A nanobody against 6-carboxy-5,6,7,8-tetrahydropterin synthase

The binder covers a surface of 6-carboxy-5,6,7,8-tetrahydropterin synthase made up of a helix, the loop that follows it, neighbouring strands and both ends of the chain. The target comes from candidate-phyla bacteria, and the binder is a 121-residue nanobody.

Target sequence: MAEIGTIQRFRASHGKDNHEHDFKVVVVLGGPIDNDTGYVSGVDHHDLIDKLKQILGKLEDQNLNQILKDDGSKSSGMESIATYVLKRLLPDLPSLKLVKVWETDDRYAIIYPGDIGNV

Starting nanobody: QVQLQESGGGLVQAGGSLRLSCTYSGQTSNIYALGWFRQAPGKERETVATIFIKDGTTQYADAVKGRFTISRDNAKDTVYLEMNSLKPEDTAVYYCASYYFDSDGNPAINWGQGTQVTVSS

Computed backbone of the complex, before any changes:
């Protein structure tokens, strides 16, 4: 089992006071190395980056409160951002292991596919 | 191992509707999402719709938003794809899929055999 990951950043506002943050988003895929391509789970790293950038582009410079509420979240915290990203990556990337979101240099949340809904 | 059985495919006129069904059985406790994929001749398999087990939320490919609906019946261990306003571009083999964690905790996907949907113009 091998892993591949990428990091992308976006700026947005959230919370009761609409504070802006430079969020850091880490995505990790895991799986066997594909014999034909040599990539983890056959996923080209550039394609992974492009998919993540498309998702984050919808969040860039936005107030996240309504976007995340419309996505089914009760809050606009790091957990909700990670869930939003994970739900949009997982259908095309079934080898997705986790999404990690940093709000500041010292605070983060990690969401796994099994954490969606917690039921 | 999870077993997946699709049904409901067929030939339909453009603008028509079909409902696909997929019954899942076996070791289902590790499934966290179910979905439909499709593969047209000469193209790669692509996602169509996904439903997350715990909260029931859904994701759709842009090409099918507003026309297709994924749903699940827990009592029957069945996932459905309601397809409306069908277009010739929707012609493909449709595959049911289960997203699960294997015994090592790693993400994995399991596929059904597929059901043919043909939309005539």
């Amino acid at each position: 089992m091998a892993e591949i990951g990428t990091i992308q950043r976006f700026r947005a506002s959230h919370g009761k006071d609409n504070h802006e943050h430079d969020f850091k988003v880490v995505v990790v895929l895991g799986g066997p190395i594909d014999n034909d391509t040599g990539y983890v789970s056959g996923v080209d790293h550039h394609d992974l980056i492009d998919k993540l950038k498309q998702i984050l582009g919808k969040l860039e410079d936005q107030n996240l409160n309504q976007i995340l509420k419309d996505d089914g979240s009760k809050s606009s915290g790091m957990e909700s951002i990670a869930t939003y990203v994970l739900k949009r990556l997982l259908p095309d990337l079934p080898s997705l292991k986790l999404v990690k979101v940093w709000e500041t240099d010292d605070r983060y949340a990690i969401i796994y596919p099994g954490d969606i809904g917690n039921v | 191992q999870v077993q997946l059985q699709e049904s409901g495919g067929g030939l339909v006129q453009a603008g028509g509707s079909l409902r696909l069904s997929c019954t899942y059985s076996g070791q289902t406790s590790n499934i966290y999402a179910l979905g439909w994929f499709r593969q047209a001749p000469g193209k790669e398999r692509e996602t169509v719709a996904t439903i997350f087990i715990k909260d029931g939320t859904t994701q759709y490919a842009d090409a099918v938003k507003g026309r297709f609906t994924i749903s699940r019946d827990n009592a029957k261990d069945t996932v459905y794809l309601e397809m409306n306003s069908l277009k010739p571009e929707d012609t493909a083999v449709y595959y049911c899929a289960s997203y699960y964690f294997d015994s090592d905790g790693n993400p994995a996907i399991n596929w059904g055999q597929g059901t043919q949907v043909t939309v005539s113009s």

Residues are numbered sequentially along each chain, not by an antibody scheme. All structures and effects here are computed, and none is measured in an experiment. Mutations are always in the binder, and each design is built on and compared with the current lead, initially the starting nanobody.

Design 1. The binder's Phe52 in CDR2 rests on target Lys87, Leu90 and Ile116. In CDR3, Tyr99 touches target Leu90, Pro91 and Pro94 and hydrogen-bonds to the Pro91 backbone, while Ile109 meets Pro94. What does F52I+Y99W+I109F do?

Result: Predicted affinity is far lower, and no reliable binding mode emerges. Losing the ring at 52 or the hydroxyl at 99 could be responsible, but the mutations cannot be separated.

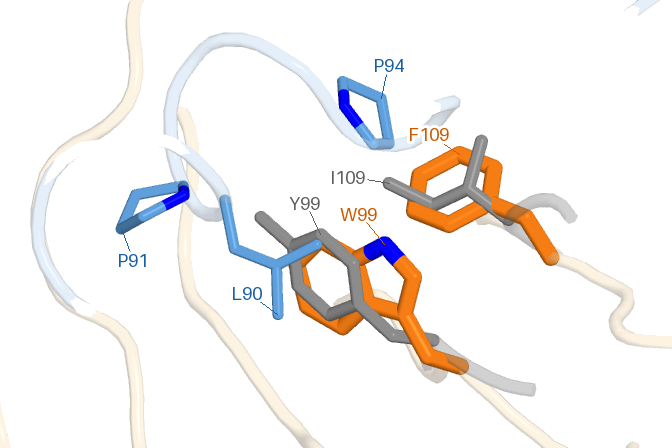
Y99W and I109F overlaid on the earlier pose near target Leu90, Pro91 and Pro94, with old side chains gray, new ones orange and target residues blue. Dashes in these pictures mark polar contacts in a single prediction; only those that persist from model to model count as bonds in the text.

Design 2. In CDR3, Asn106 touches target Met1, and Ala108 grazes target Pro94. How does N106W+A108G fare?

Result: The predicted effect is positive, and this becomes the current lead. Trp106 spreads across target Met1, Ala2, Glu3, Gly30 and Lys97, while Gly108 still only grazes Pro94. The binder's Pro107 trades target Lys97 for Leu96. The broad indole ring probably helps by covering surface that asparagine cannot reach, though it is not tested alone.

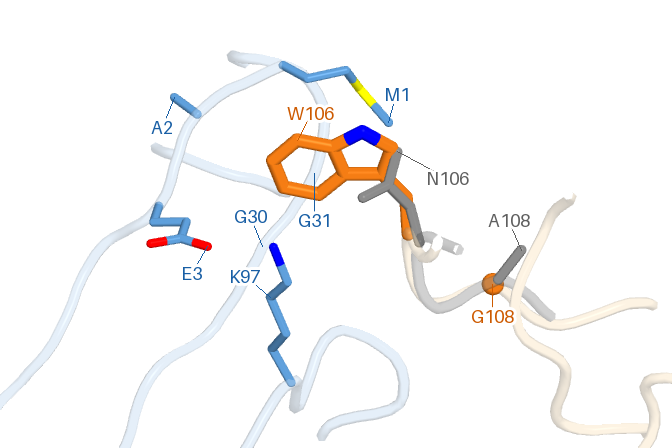
N106W and A108G with target Met1, Ala2, Glu3, Gly30 and Lys97.

Design 3. Tyr99 lies against target Leu90 and Pro94 and bonds to the Pro91 backbone; Pro107 sits on target Gly30, Ser95 and Leu96. What follows from Y99L+P107N?

Result: The predicted effect is strongly negative, with no dependable placement of the binder. Leucine cannot make tyrosine's side-chain hydrogen bond, and asparagine lacks proline's rigidity, so either change may unsettle CDR3.

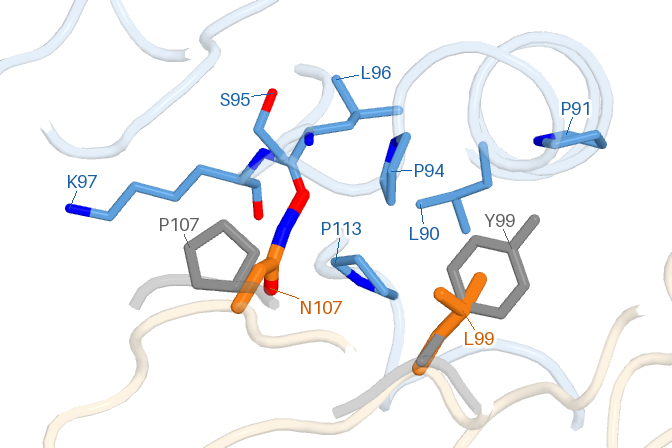
Y99L and P107N near target Leu90, Pro91, Pro94, Ser95 and Leu96.

Design 4. In CDR2, Thr57 brushes target Lys87 and Ile116, and Gln59 contacts target Lys87 and Pro91. What happens with T57R+Q59Y?

Result: Predicted affinity is much lower, and the complex becomes uncertain. A long, positive arginine beside target Lys87 may bring both crowding and repulsion.

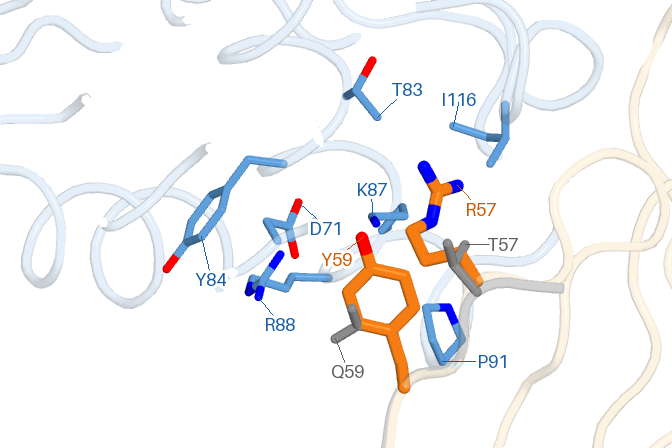
T57R and Q59Y overlaid on the earlier pose near target Lys87, Arg88, Pro91 and Ile116.

Design 5. Lys54 in CDR2 hydrogen-bonds to target Asn118, and Gln59 touches target Lys87 and Pro91. How does K54S+Q59Y compare?

Result: The predicted effect is negative. Ser54 bonds to the backbone of target Ile116 instead of Asn118. Tyr59 keeps Pro91 but loses Lys87, which the binder's Thr57 now touches. These exchanges apparently do not repay the losses. Since the binder still docks with Tyr59, Arg57 is the likelier cause of the larger drop in design 4.

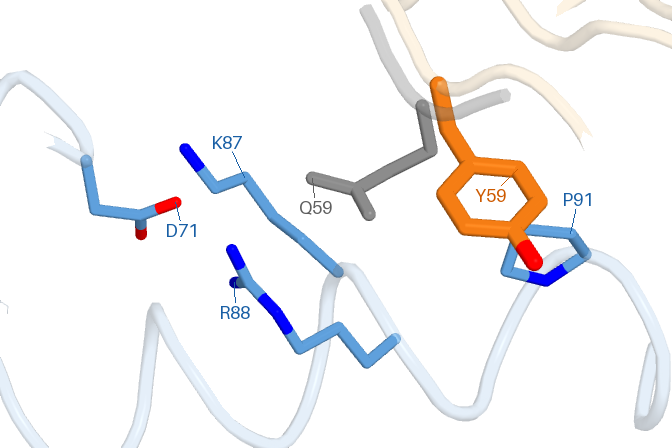
Q59Y beside target Asp71, Lys87, Arg88 and Pro91.

Design 6. Asp55 in CDR2 lies against target Gly117, and Gln59 against target Lys87 and Pro91. What is the effect of D55P+Q59D?

Result: No convincing complex forms, and predicted affinity is far lower. Proline may distort the CDR2 turn, and aspartate may be too short to replace glutamine's contacts.

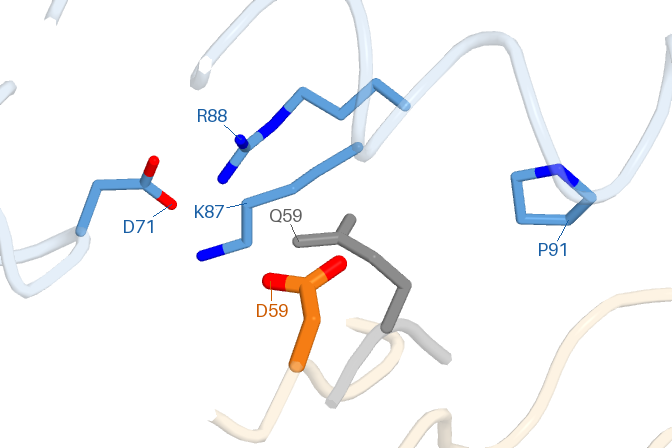
Q59D near target Asp71, Lys87, Arg88 and Pro91.

Design 7. Lys54 and Asp55 meet the target's tail at Asn118 and Gly117, respectively. What does K54S+D55Y bring?

Result: The predicted effect is strongly negative, leaving the binder's position unresolved. Ser54 allows docking in design 5, so suspicion falls on Tyr55, which adds bulk and removes a negative charge.

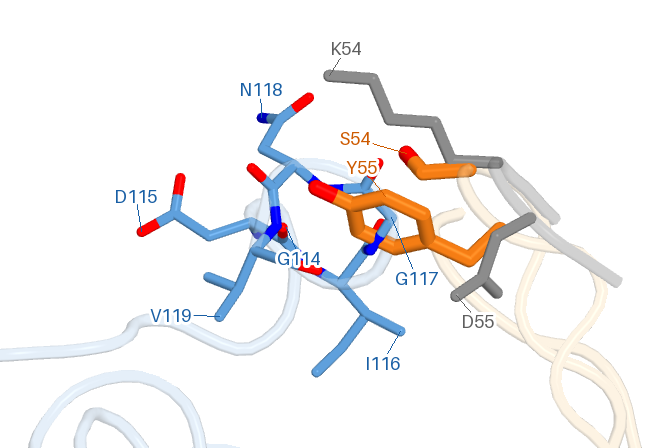
K54S and D55Y overlaid on the earlier pose near target Ile116, Gly117 and Asn118.

Design 8. Phe52 covers target Lys87, Leu90 and Ile116, while Gln59 touches target Lys87 and Pro91. How does F52S+Q59E perform?

Result: Predicted affinity is much lower, without a trustworthy pose. Serine probably leaves the nonpolar patch uncovered, and any attraction between Glu59 and target Lys87 fails to compensate.

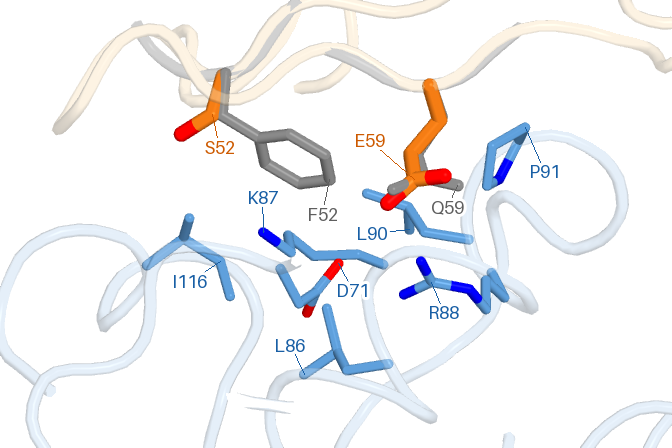
F52S and Q59E overlaid on the earlier pose near target Lys87, Arg88, Leu90 and Ile116.

Design 9. In CDR3, Gly105 and Gly108 make only glancing contact with target Lys97 and Pro94, respectively. What comes of G105D+G108V?

Result: The predicted effect is negative. Neither new residue holds a lasting contact with the target. Such marginal losses explain little, and a change in loop shape may be involved.

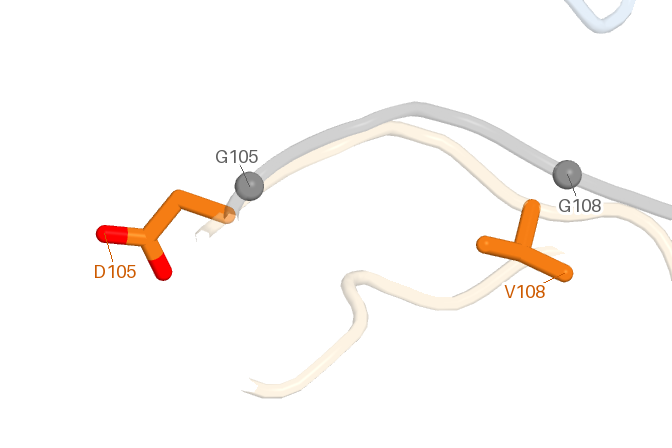
G105D and G108V, with no target residue close enough to be drawn.

Design 10. Phe52 sits on target Lys87, Leu90 and Ile116, and Asp55 on target Gly117. Where does F52L+D55T lead?

Result: Predicted affinity is far lower, and the docking is unreliable. Leucine is nonpolar but lacks a flat ring, which suggests that shape matters at 52, although losing Asp55 could also be to blame.

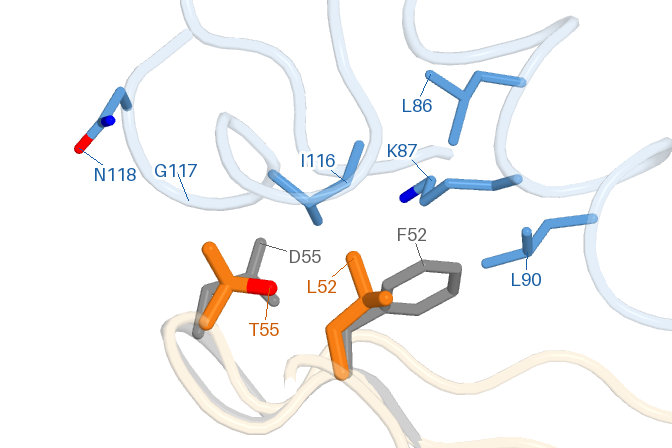
F52L and D55T overlaid on the earlier pose near target Lys87, Leu90, Ile116 and Gly117.

Design 11. Phe52 touches target Lys87, Leu90 and Ile116; Pro107 touches target Gly30, Ser95 and Leu96. What does F52N+P107V do?

Result: The model finds no settled complex, and the predicted effect is strongly negative. Polar asparagine seems ill suited to Leu90 and Ile116, and valine cannot restrain the backbone as proline does.

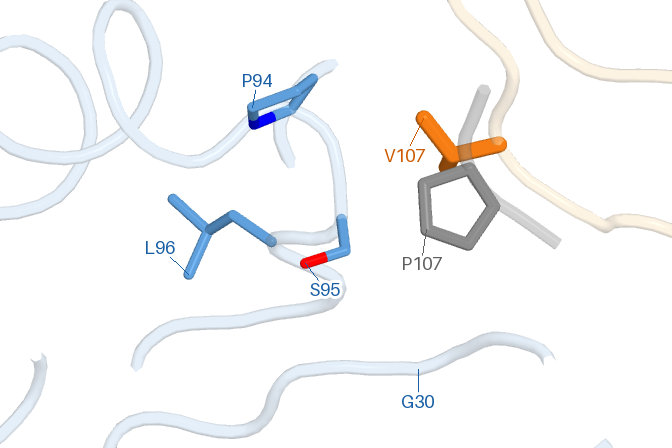
P107V overlaid on the earlier pose near target Gly30, Pro94, Ser95 and Leu96.

Design 12. Phe52 and Pro107 have those same partners, and Lys54 bonds to target Asn118. How does F52W+K54S+P107H fare?

Result: Predicted affinity is much lower, with no credible pose. Tryptophan keeps an aromatic ring at 52 but may be too large, and histidine may fit poorly in proline's place. Neither is isolated.

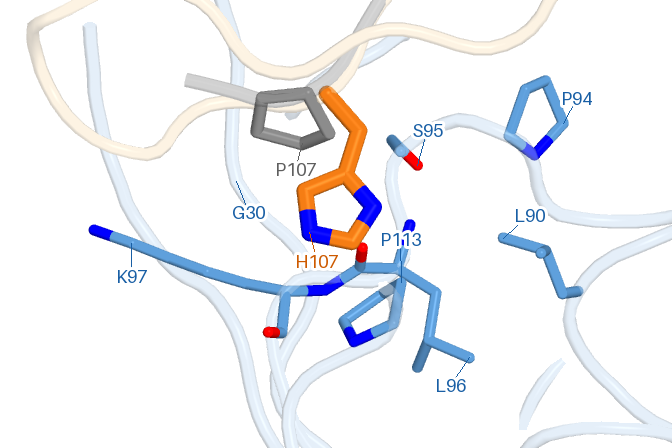
P107H overlaid on the earlier pose near target Gly30, Ser95, Leu96 and Lys97.

Design 13. In CDR3, Asp104 has no persistent target contact, and Gly105 skims target Lys97. What happens with D104N+G105Y?

Result: Predicted affinity is higher, making this the current lead. Asn104 stays clear of the target and Tyr105 only skims Lys97, but the binder's Pro107 regains contact with Lys97. The benefit may be indirect, through loop shape or the removal of a negative charge, which would also fit the drop seen with Asp105.

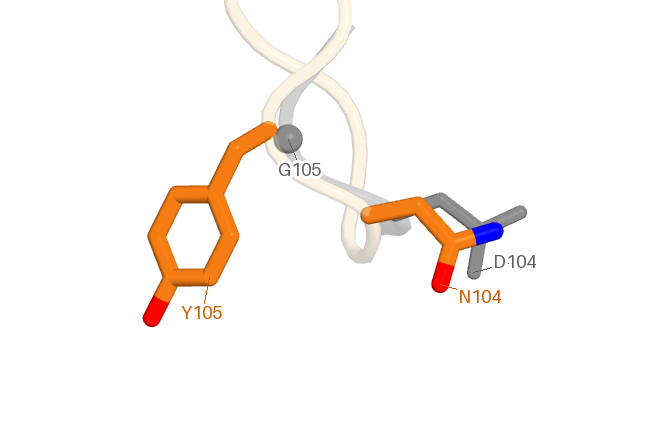
D104N and G105Y, with no target residue near enough to be shown.

Design 14. Thr50 in CDR2 rests on target Pro91, and Gly108 grazes target Pro94. What is the effect of T50V+G108A?

Result: Predicted affinity is about the same, so the current lead stays. Both positions keep their contacts, as expected of such similar shapes. Framework Thr47 gains hydrogen bonds to target Asp92 and the Pro91 backbone, and Asp55 forms a salt bridge with target Lys87. Trp106 loses target Ala2, which may offset these gains.

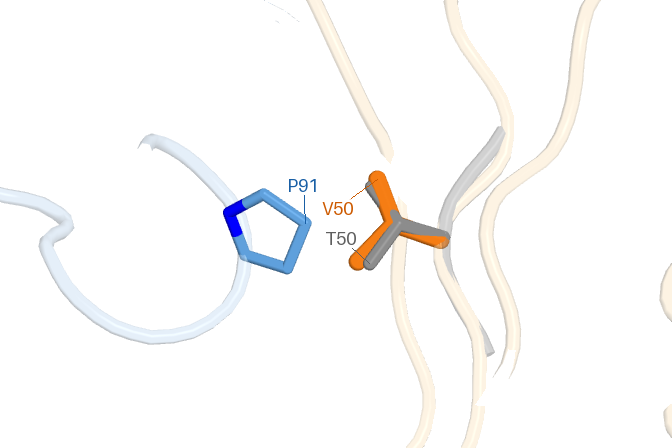
T50V beside target Pro91.

Design 15. Gly108 lightly touches target Pro94, and Ile109 rests against it. How does G108A+I109F compare?

Result: The predicted effect is neutral, and the current lead is kept. Phe109 lies on Pro94, while Ala108 drifts out of contact. The same Thr47 and Asp55 bonds appear, but Trp106 loses target Ala2 and Pro107 loses target Leu96. Phenylalanine is evidently tolerated, so it is an unlikely sole cause of the drop in design 1.

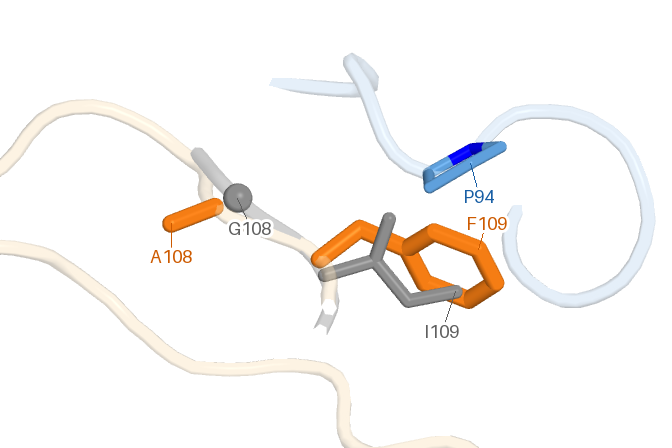
G108A and I109F near target Pro94.

Design 16. Ile53 in CDR2 has no stable target contact. In CDR3, Phe101 touches target Pro113, and Ile109 touches target Pro94. What does I53V+F101G+I109F bring?

Result: The predicted effect is positive, and this becomes the current lead. Val53 and Gly101 make no lasting target contact, and Phe109 sits on Pro94. Thr47 bonds to target Asp92, while Asp55 forms a salt bridge and Thr57 a hydrogen bond with target Lys87. The Thr47 and Asp55 bonds also occur in the two neutral designs, so they cannot fully explain the gain. Glycine may let CDR3 settle better, but no single mutation can be credited.

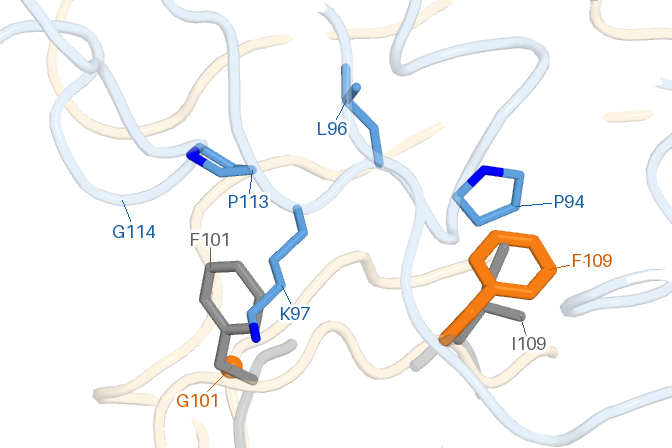
F101G and I109F near target Pro94, Pro113 and Gly114.

Design 16 is the best overall, with a confidently modelled interface and far higher predicted affinity than the start. It carries I53V+F101G+D104N+G105Y+N106W+A108G+I109F.

Final nanobody: QVQLQESGGGLVQAGGSLRLSCTYSGQTSNIYALGWFRQAPGKERETVATIFVKDGTTQYADAVKGRFTISRDNAKDTVYLEMNSLKPEDTAVYYCASYYGDSNYWPGFNWGQGTQVTVSS

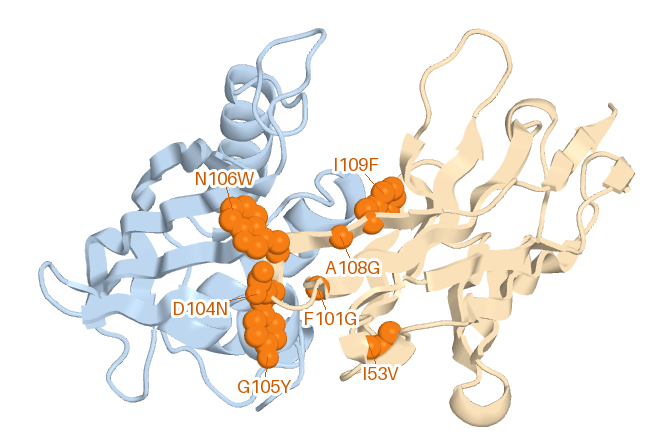
The whole final complex, with the target pale blue, the binder pale orange and side chains that differ from the start as orange spheres.

The predictions favor a binder that covers target Leu90, Pro91, Pro94 and Ile116 with well-fitted rings: phenylalanine at binder position 52, and tyrosine at 99, which also bonds to the Pro91 backbone. They favor proline at 107 against target Ser95, Leu96 and Lys97, and tryptophan at 106 across the target's N-terminal residues and Gly30. Either isoleucine or phenylalanine suits 109, threonine or valine suits 50, and 101 needs no ring.

Around this core, the models favor polar partners: Asp55, Thr57 and Gln59 for target Lys87, Lys54 for target Asn118, and Thr47 for target Asp92. They disfavor replacing Phe52, Tyr99, Pro107, Asp55 or Gln59, placing arginine at 57, and pairing Asp105 with Val108. Since every design changes several residues at once, these preferences are inferences from combinations.